# A nanobody against a strand edge and its charged rim

A site that mixes hydrophobic side chains, exposed backbone and charged loops poses several chemical problems at once. Nonpolar surface calls for a matching shape, backbone calls for aligned hydrogen bonds, and charges need either partners or water. The UPF0102 protein H9943_09415 from Oscillospiraceae presented such a site to a nanobody.

Target sequence: MDARTLGAYGESLAAAYYRKQGFEIITANYRTRMGEVDLIVSNGKLLIFVEVKARSRGALAPGRCAVTKSKQRRVIAAAKAYLASHPEWDCAMRFDVYEVTQRGMDYEEICIENAFMV

Starting nanobody sequence: QVQLQESGGGLVQAGGSLRLSCAASGTDFGIYSYGWYRQAPGKQREWVAGINALDITRYADFVKGRFTISRDNAKNTVFLQMNSLKPEDTAVYYCNRRTGAKGGAGDPWGKGTQVTVSS

This is the structural model for those sequences.
């Protein structure tokens, strides 16, 4: 599976995870000049901006997949742009990282809630 | 369950400044939105300013330009810096955590802090 296919599949796995947790997908692949957010989800009380990281087994540090400070800034910038266009959101908000690790034919999925803050 | 405690009110001359504090106890301070509200005698409580988890701020038209809301996640505290105070700003000021989407329910109100502006 190439990197683009794994990334797209990782996003669909993340979407399924949040739907199972009772969230609705508000939008996906939200892009601006300043950054992007892979998923925006909500359950009526909490708005979550999700960065999806997909990788194959063989990473140097199993179970640790830090989002760089540069990528965090891009996700935060996109989230702020979204909220400027949707000022009605006035609730709890957080940034999650959803890790997908391909292990042959299987996938390991880890949701890191509140993975970074502004 | 969060508990919020307002402080920093007092008596000040018109044109003066005050800084209000709202100390929160409990968990997950950094993910919530907070607002300042005020209630003058005989009037309904009205929204003054808000700040969300991304530090995006909003202000009521009557206070825009004079007040600044901010937060310090390390101290679990929300602030309201009030400059150029007018007698009509006299009220009890309350802070409150926002818990519902699109302006939903907040937590129970605290005792507030009295601000009195003399001419």

All structures and changes in binding described here were computed, and none was checked by experiment. Numbering is sequential along each chain and follows no antibody scheme.

In the starting model, binder Leu54 in CDR2 sat among the target's helical Ala79, Lys80 and Leu83, strand residues Met93 and Phe95, and loop residue Val118. CDR1 ran beside target Cys91, Ala92 and Met93, while CDR3 met the target loops around Gly44 and Asp90. Each candidate carried mutations in the binder and was compared with its parent, the best design up to that point.

## The target loops around Gly44 and Asp90

The predicted affinity of Asp28→Ile + Gly100→Leu was severely compromised. In the parent, Asp28 in CDR1 had no stable partner, and Gly100 in CDR3 only grazed target Gly44, Asp90 and Cys91. The candidate could not be placed reliably, and those sparse contacts did not explain the loss. The starting design remained the parent.

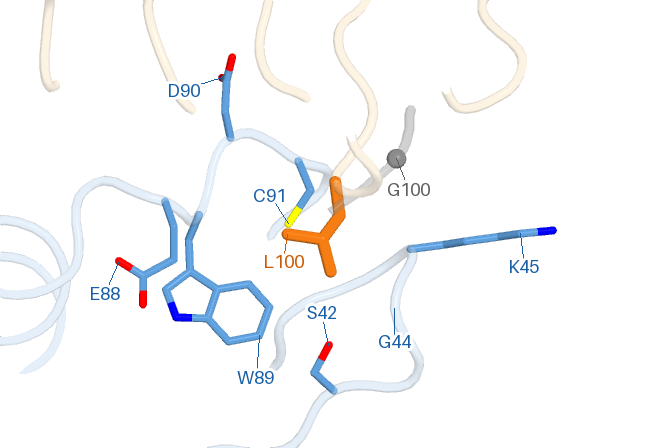
Gly100→Leu near target Gly44, Lys45, Asp90 and Cys91, with the old residue gray, the new one orange and the target's residues blue. In every panel, a dashed line is a polar contact in that particular model; the text follows the consensus of the predictions, so the two can differ.

With Gly100→His + Gly103→Ser in place, the nanobody was predicted to bind about as before. Binder His100 rested against target Lys45, while Ser103 lost the glycine's faint contact with target Glu88 and Asp90. CDR3 apparently had room for larger side chains here, but the pair was not kept.

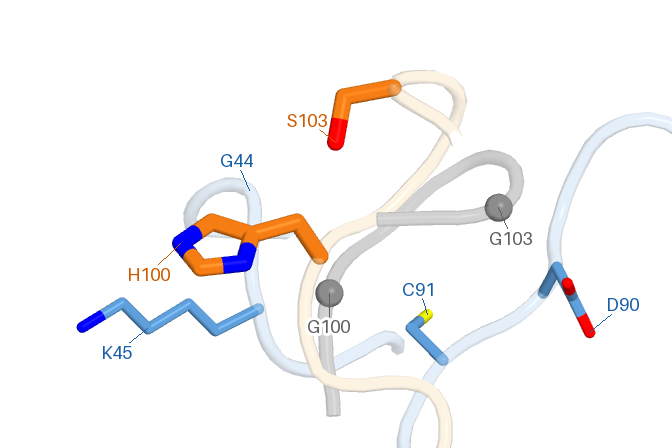
Gly100→His + Gly103→Ser beside target Gly44, Lys45, Asp90 and Cys91.

## The approach to the strand

In summary, Tyr32→Leu was a large predicted setback. The parent's CDR1 tyrosine lay against target Ala92, and with leucine no dependable binding arrangement emerged. A branched aliphatic group may have been a poor substitute for the broad, flat ring.

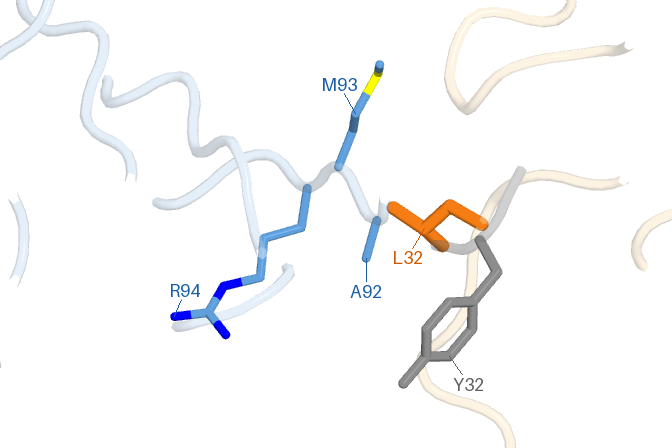
Tyr32→Leu laid onto the parent's pose, with target Ala92, Met93 and Arg94.

Against the target, Ser33→Ile + Lys102→Arg made for a better predicted binder and became the parent. In CDR1, Ile33 traded serine's hydrogen bond to the target Cys91 backbone for packing against Asp90 and Cys91. In CDR3, Arg102 found no lasting partner, whereas lysine had touched target Glu88 and Trp89 and shared a backbone hydrogen bond with Glu88.

Binder Asp55 and framework Asn73 also reached target Val118 and Met117, respectively, while binder Ile31, Asn52 and Ile56 lost their packing on target Ala92, Met93 and Lys80. This suggested a resettling of the whole interface, for which neither mutation could take sole credit.

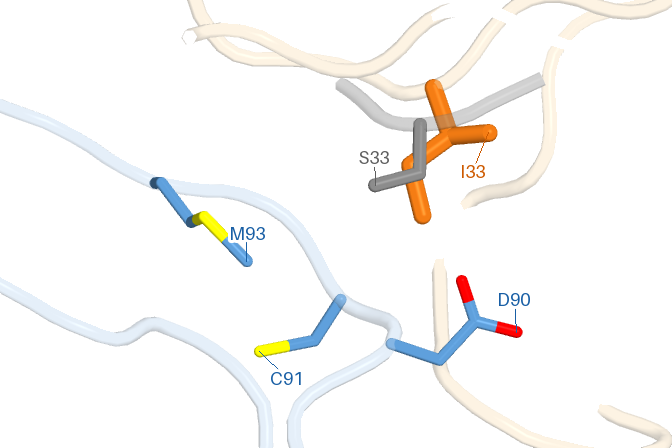
Ser33→Ile beside target Asp90, Cys91 and Met93.

## Target Met93 and its surroundings

For Ala53→Ser, computed affinity fell sharply. The CDR2 alanine had rested on target Met93; serine kept that contact and added a hydrogen bond to its backbone. However, binder Asp55 and Asn73 lost their hold on target Val118 and Met117. The new bond may not have repaid the cost of dehydrating a hydroxyl and shifting nearby residues.

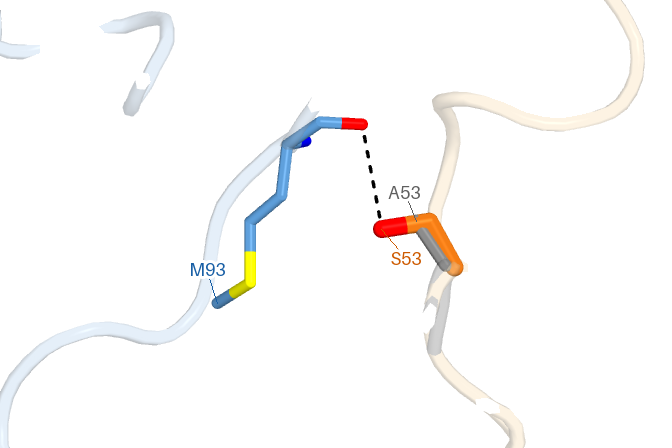
Ala53→Ser beside target Met93.

Once Ile31→Leu was introduced, the nanobody was expected to bind far more loosely. Binder Ile31 had formed a backbone hydrogen bond with target Met93 and leaned on Arg94, but the leucine candidate had no trustworthy placement. Isoleucine branches close to the backbone and favors extended conformations, which may have helped CDR1 align with the strand.

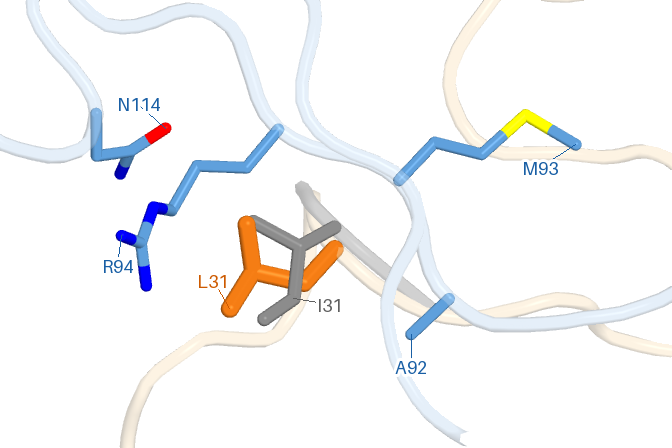
Ile31→Leu near target Ala92, Met93, Arg94 and Asn114.

Leu54→Pro + Ala101→Pro amounted to a major computed setback. Binder Leu54 had filled the pocket between the target's helix and strand, while Ala101 only brushed target Asp90 and Cys91. No reliable complex was obtained. Proline restricts the backbone and removes its amide hydrogen, so either loop could have been distorted.

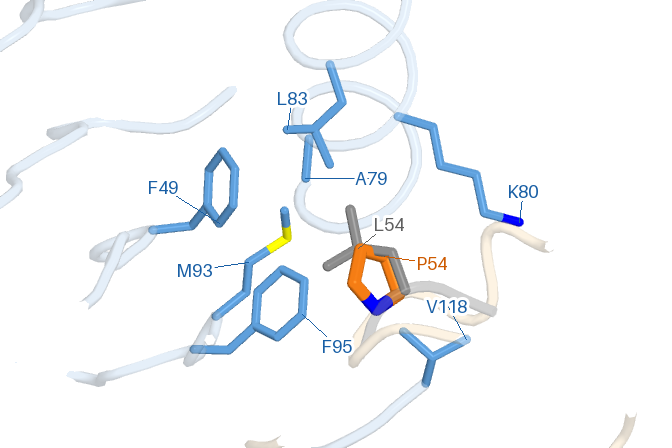
Leu54→Pro among target Ala79, Lys80, Leu83, Met93, Phe95 and Val118.

Tyr32→Arg + Asn52→Ser made for a much worse binder in the predictions, with its position on the target unresolved. Binder Tyr32 had covered target Ala92, and Asn52 in CDR2 had lightly touched target Leu83 and Met93. The result fitted a need for the aromatic ring, although the serine may also have contributed.

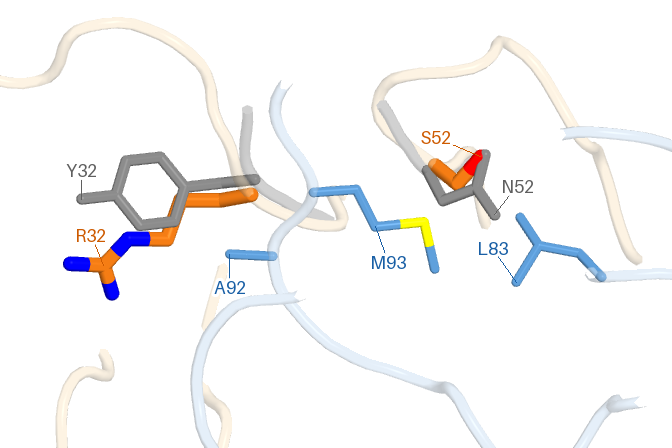
Tyr32→Arg + Asn52→Ser laid onto the parent's pose, with target Leu83, Ala92 and Met93.

The modelled affinity of Ile33→Thr + Arg98→Lys was compromised. Binder Thr33 replaced isoleucine's packing with a hydrogen bond to the target Cys91 backbone, and Lys98 in CDR3 preserved arginine's salt bridge to target Asp90. Binder Ile31 regained target Ala92, but binder Asn73 lost target Met117. This partial return to the starting contacts hinted that nonpolar packing suited position 33 better than a hydroxyl, though the mutations were not separated.

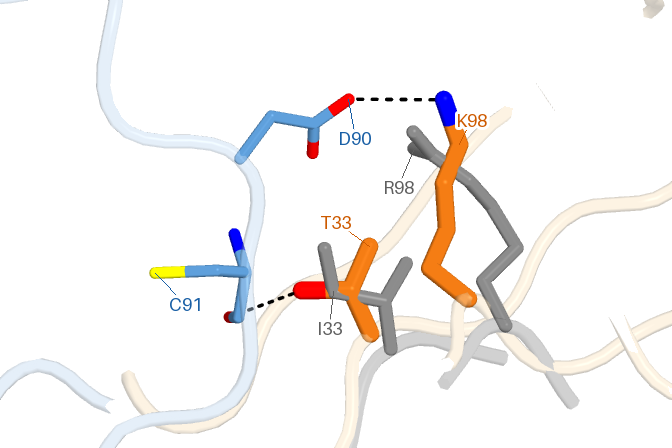
Ile33→Thr + Arg98→Lys beside target Asp90 and Cys91.

## The flanks at target Asn114 and Lys45

With Gly30→Asn + Gly100→Leu, the nanobody was predicted to bind far more tightly, and this candidate became the parent. Where binder Gly30 had skimmed target Met117, Asn30 packed against it and hydrogen-bonded to target Asn114, which also gained a bond from binder Asp28. Leu100 made only glancing contacts, extending glycine's touch on target Asp90 to Gly44, Lys45 and Cys91. Its neighbor Thr99, however, settled against target Lys45 and formed a backbone hydrogen bond with target Ala92.

These gains apparently outweighed the loss of binder Tyr32's contact with target Ala92, and of binder Ile33's packing and Arg98's salt bridge at target Asp90. Leu100 had earlier appeared in a failed pair, so its own contribution remained uncertain.

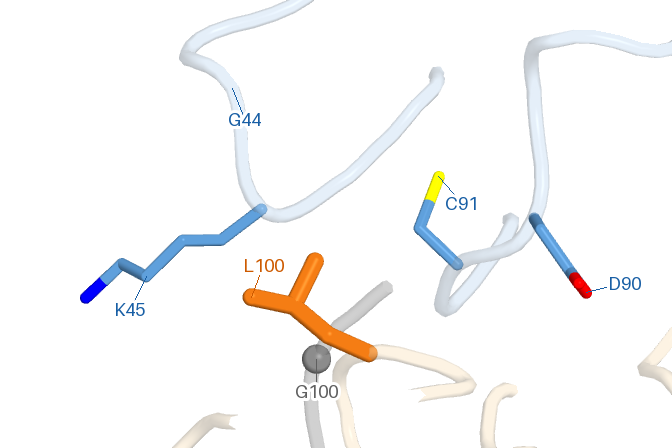
Gly100→Leu near target Gly44, Lys45, Asp90 and Cys91.

The computed verdict on Leu100→Pro was a severe setback. Of leucine's light contacts, proline retained only target Asp90. Binder Thr99 lost both target Lys45 and its bond to Ala92, and binder Leu54 lost target Val118, although CDR1 recovered some packing. Proline probably prevented CDR3 from taking the shape that presented Thr99.

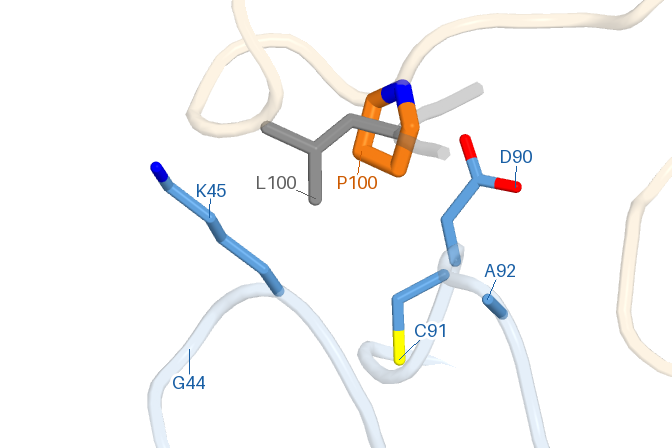
Leu100→Pro near target Gly44, Lys45, Asp90, Cys91 and Ala92.

Against this target, Asp28→Ile + Ala101→Lys gave a far poorer predicted binder. Ile28 could not reproduce aspartate's hydrogen bond to target Asn114. Lys101 gave up alanine's packing and backbone bond with target Asp90, merely skirting that residue, Gly44 and Glu88. Binder Thr99 again lost its contacts as CDR1 gained packing. Both flanks were disturbed, and either mutation could have been responsible.

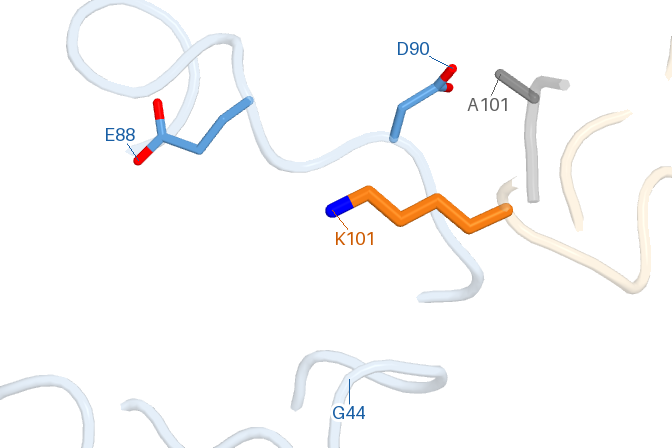
Ala101→Lys near target Gly44, Glu88 and Asp90, with the parent laid onto the candidate's pose.

## The strand edge and the pocket beside it

Predicted affinity for Ile31→Tyr + Asn52→Gln was greatly reduced. Binder Ile31 had held target Met93 and Arg94, while Asn52 scarcely reached target Met93. The candidate yielded no credible arrangement. Both replacements were larger and may have crowded the strand edge.

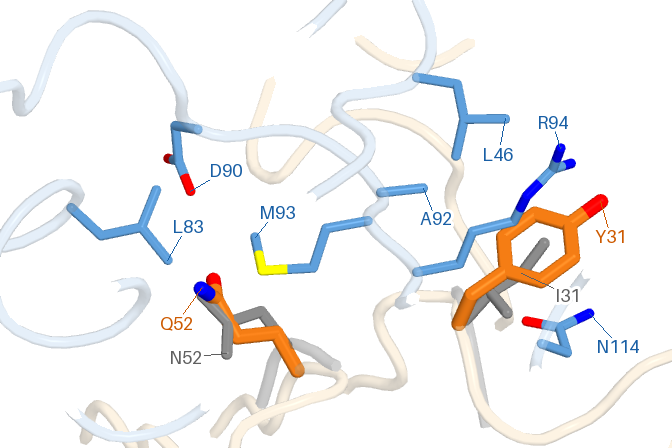
Ile31→Tyr + Asn52→Gln near target Leu83, Ala92, Met93, Arg94 and Asn114.

Carrying Leu54→Ile + Ile56→Gln, the nanobody was expected to bind much more weakly, and its placement became uncertain. Binder Leu54 had occupied the pocket, with Ile56 just touching target Leu83. Moving the branch point at position 54 may have spoiled the fit despite preserving hydrophobicity, but the polar glutamine could not be ruled out.

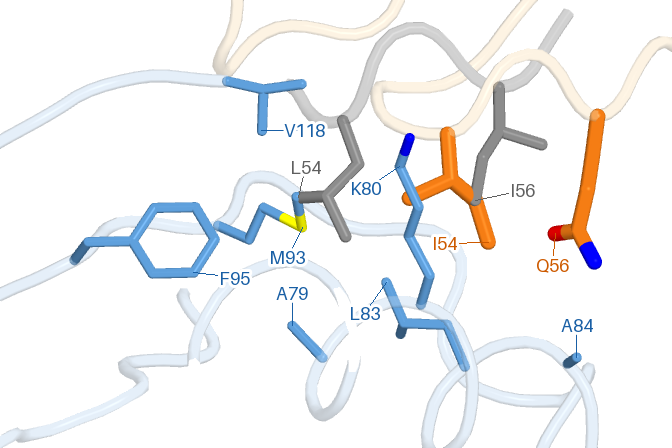
Leu54→Ile + Ile56→Gln among target Ala79, Lys80, Leu83, Met93, Phe95 and Val118.

Leu54→Trp was, in sum, a large predicted setback. Leucine's contacts across the target's helix and strand gave way to a complex that could not be modelled with confidence. This mutation isolated position 54, and the likeliest inference was that the rigid indole did not fit a pocket suited to leucine.

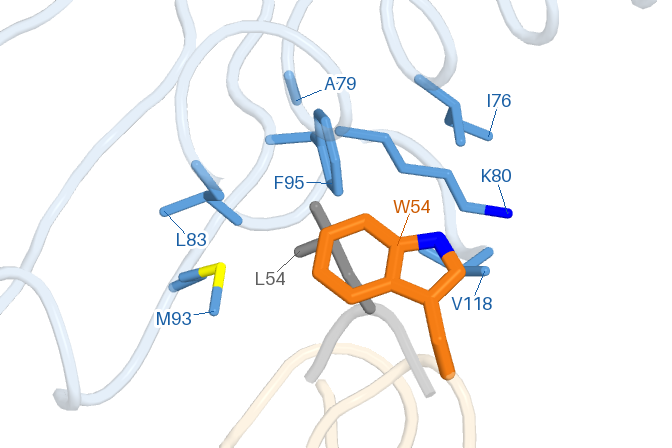
Leu54→Trp among target Ile76, Ala79, Lys80, Leu83, Met93, Phe95 and Val118.

Asn30→Ser + Ile31→Val made for a far worse computed binder, with no well-defined pose. In the parent, Asn30 engaged target Asn114 and Met117, and Ile31 engaged target Met93 and Arg94. Each mutation kept the general chemistry but shortened the side chain, suggesting that reach mattered at one or both positions.

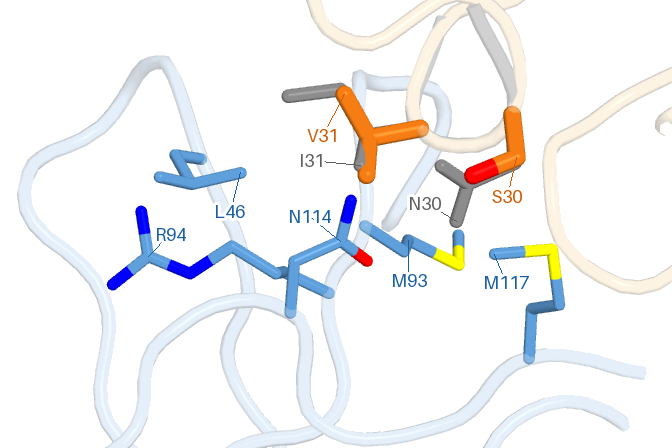
Asn30→Ser + Ile31→Val laid onto the parent's pose, with target Met93, Arg94, Asn114 and Met117.

## The rim facing CDR3

The predicted affinity of Gly104→Glu was improved, and the mutation was carried forward. The CDR3 glycine had made no persistent contact, whereas glutamate formed a salt bridge with target Lys45. The gain plausibly came from adding a complementary charge without giving up existing contacts.

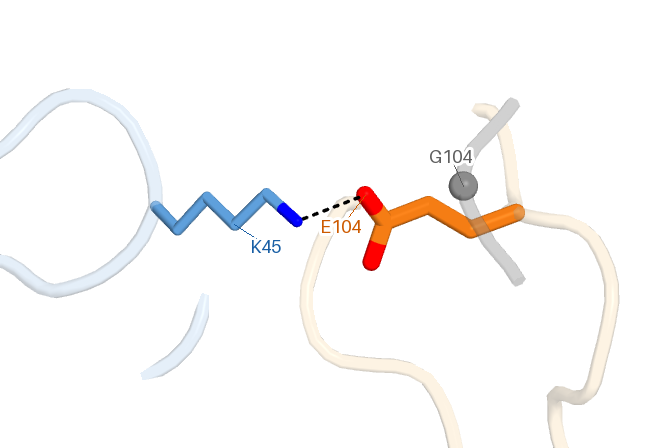
Gly104→Glu beside target Lys45.

Once Ile33→Tyr + Leu100→Lys was introduced, modelled binding became far looser. Binder Tyr33 lost isoleucine's packing on target Cys91 and only grazed Asp90. Leu100 had by now settled against target Lys45, but Lys100 lay on target Asp90 and Cys91 instead. Binder Thr99 also lost target Lys45, although binder Tyr32 and Ile56 gained packing on target Ala92 and Leu83. Repulsion between the lysines and excess bulk at position 33 were both possible causes.

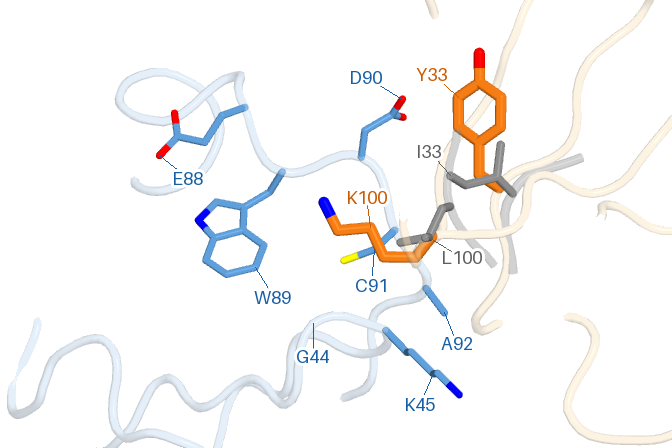
Ile33→Tyr + Leu100→Lys near target Lys45, Asp90, Cys91 and Ala92.

## The interface as a whole

The best design combined Gly30→Asn + Ser33→Ile + Gly100→Leu + Lys102→Arg + Gly104→Glu. It was predicted to bind far better than the starting nanobody, with a confidently modelled interface.

Final nanobody sequence: QVQLQESGGGLVQAGGSLRLSCAASGTDFNIYIYGWYRQAPGKQREWVAGINALDITRYADFVKGRFTISRDNAKNTVFLQMNSLKPEDTAVYYCNRRTLARGEAGDPWGKGTQVTVSS

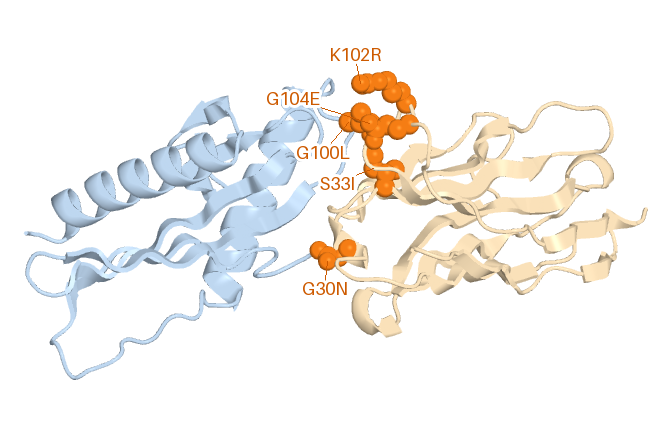
The final complex, with the target pale blue, the binder pale orange and side chains that differ from the start as orange spheres.

At the center of the site, the predictions favored leucine at binder position 54 for the hydrophobic pocket, a small nonpolar alanine at 53 against target Met93, and isoleucine at 31 along the strand edge. They also favored retaining binder Tyr32, although its direct contact did not persist, and, on evidence from paired mutations, an aliphatic residue at 33 against target Cys91.

On the flanks, the favored design offered hydrogen-bonding side chains, Asp28 and Asn30, to target Asn114. Its Thr99 and Ala101 paired backbones with target Ala92 and Asp90, and its Arg58 formed a salt bridge with that aspartate. Target Lys45 received packing from binder Thr99 and Leu100 and an opposite charge from Glu104.

The predictions disfavored tryptophan at binder position 54, serine at 53, leucine at 31 or 32, and proline at 100. Less directly, they argued against isoleucine at 28 and lysine at 100 or 101. Overall, they favored preserving the side-chain shapes at the pocket and strand edge while adding complementary contacts around the rim.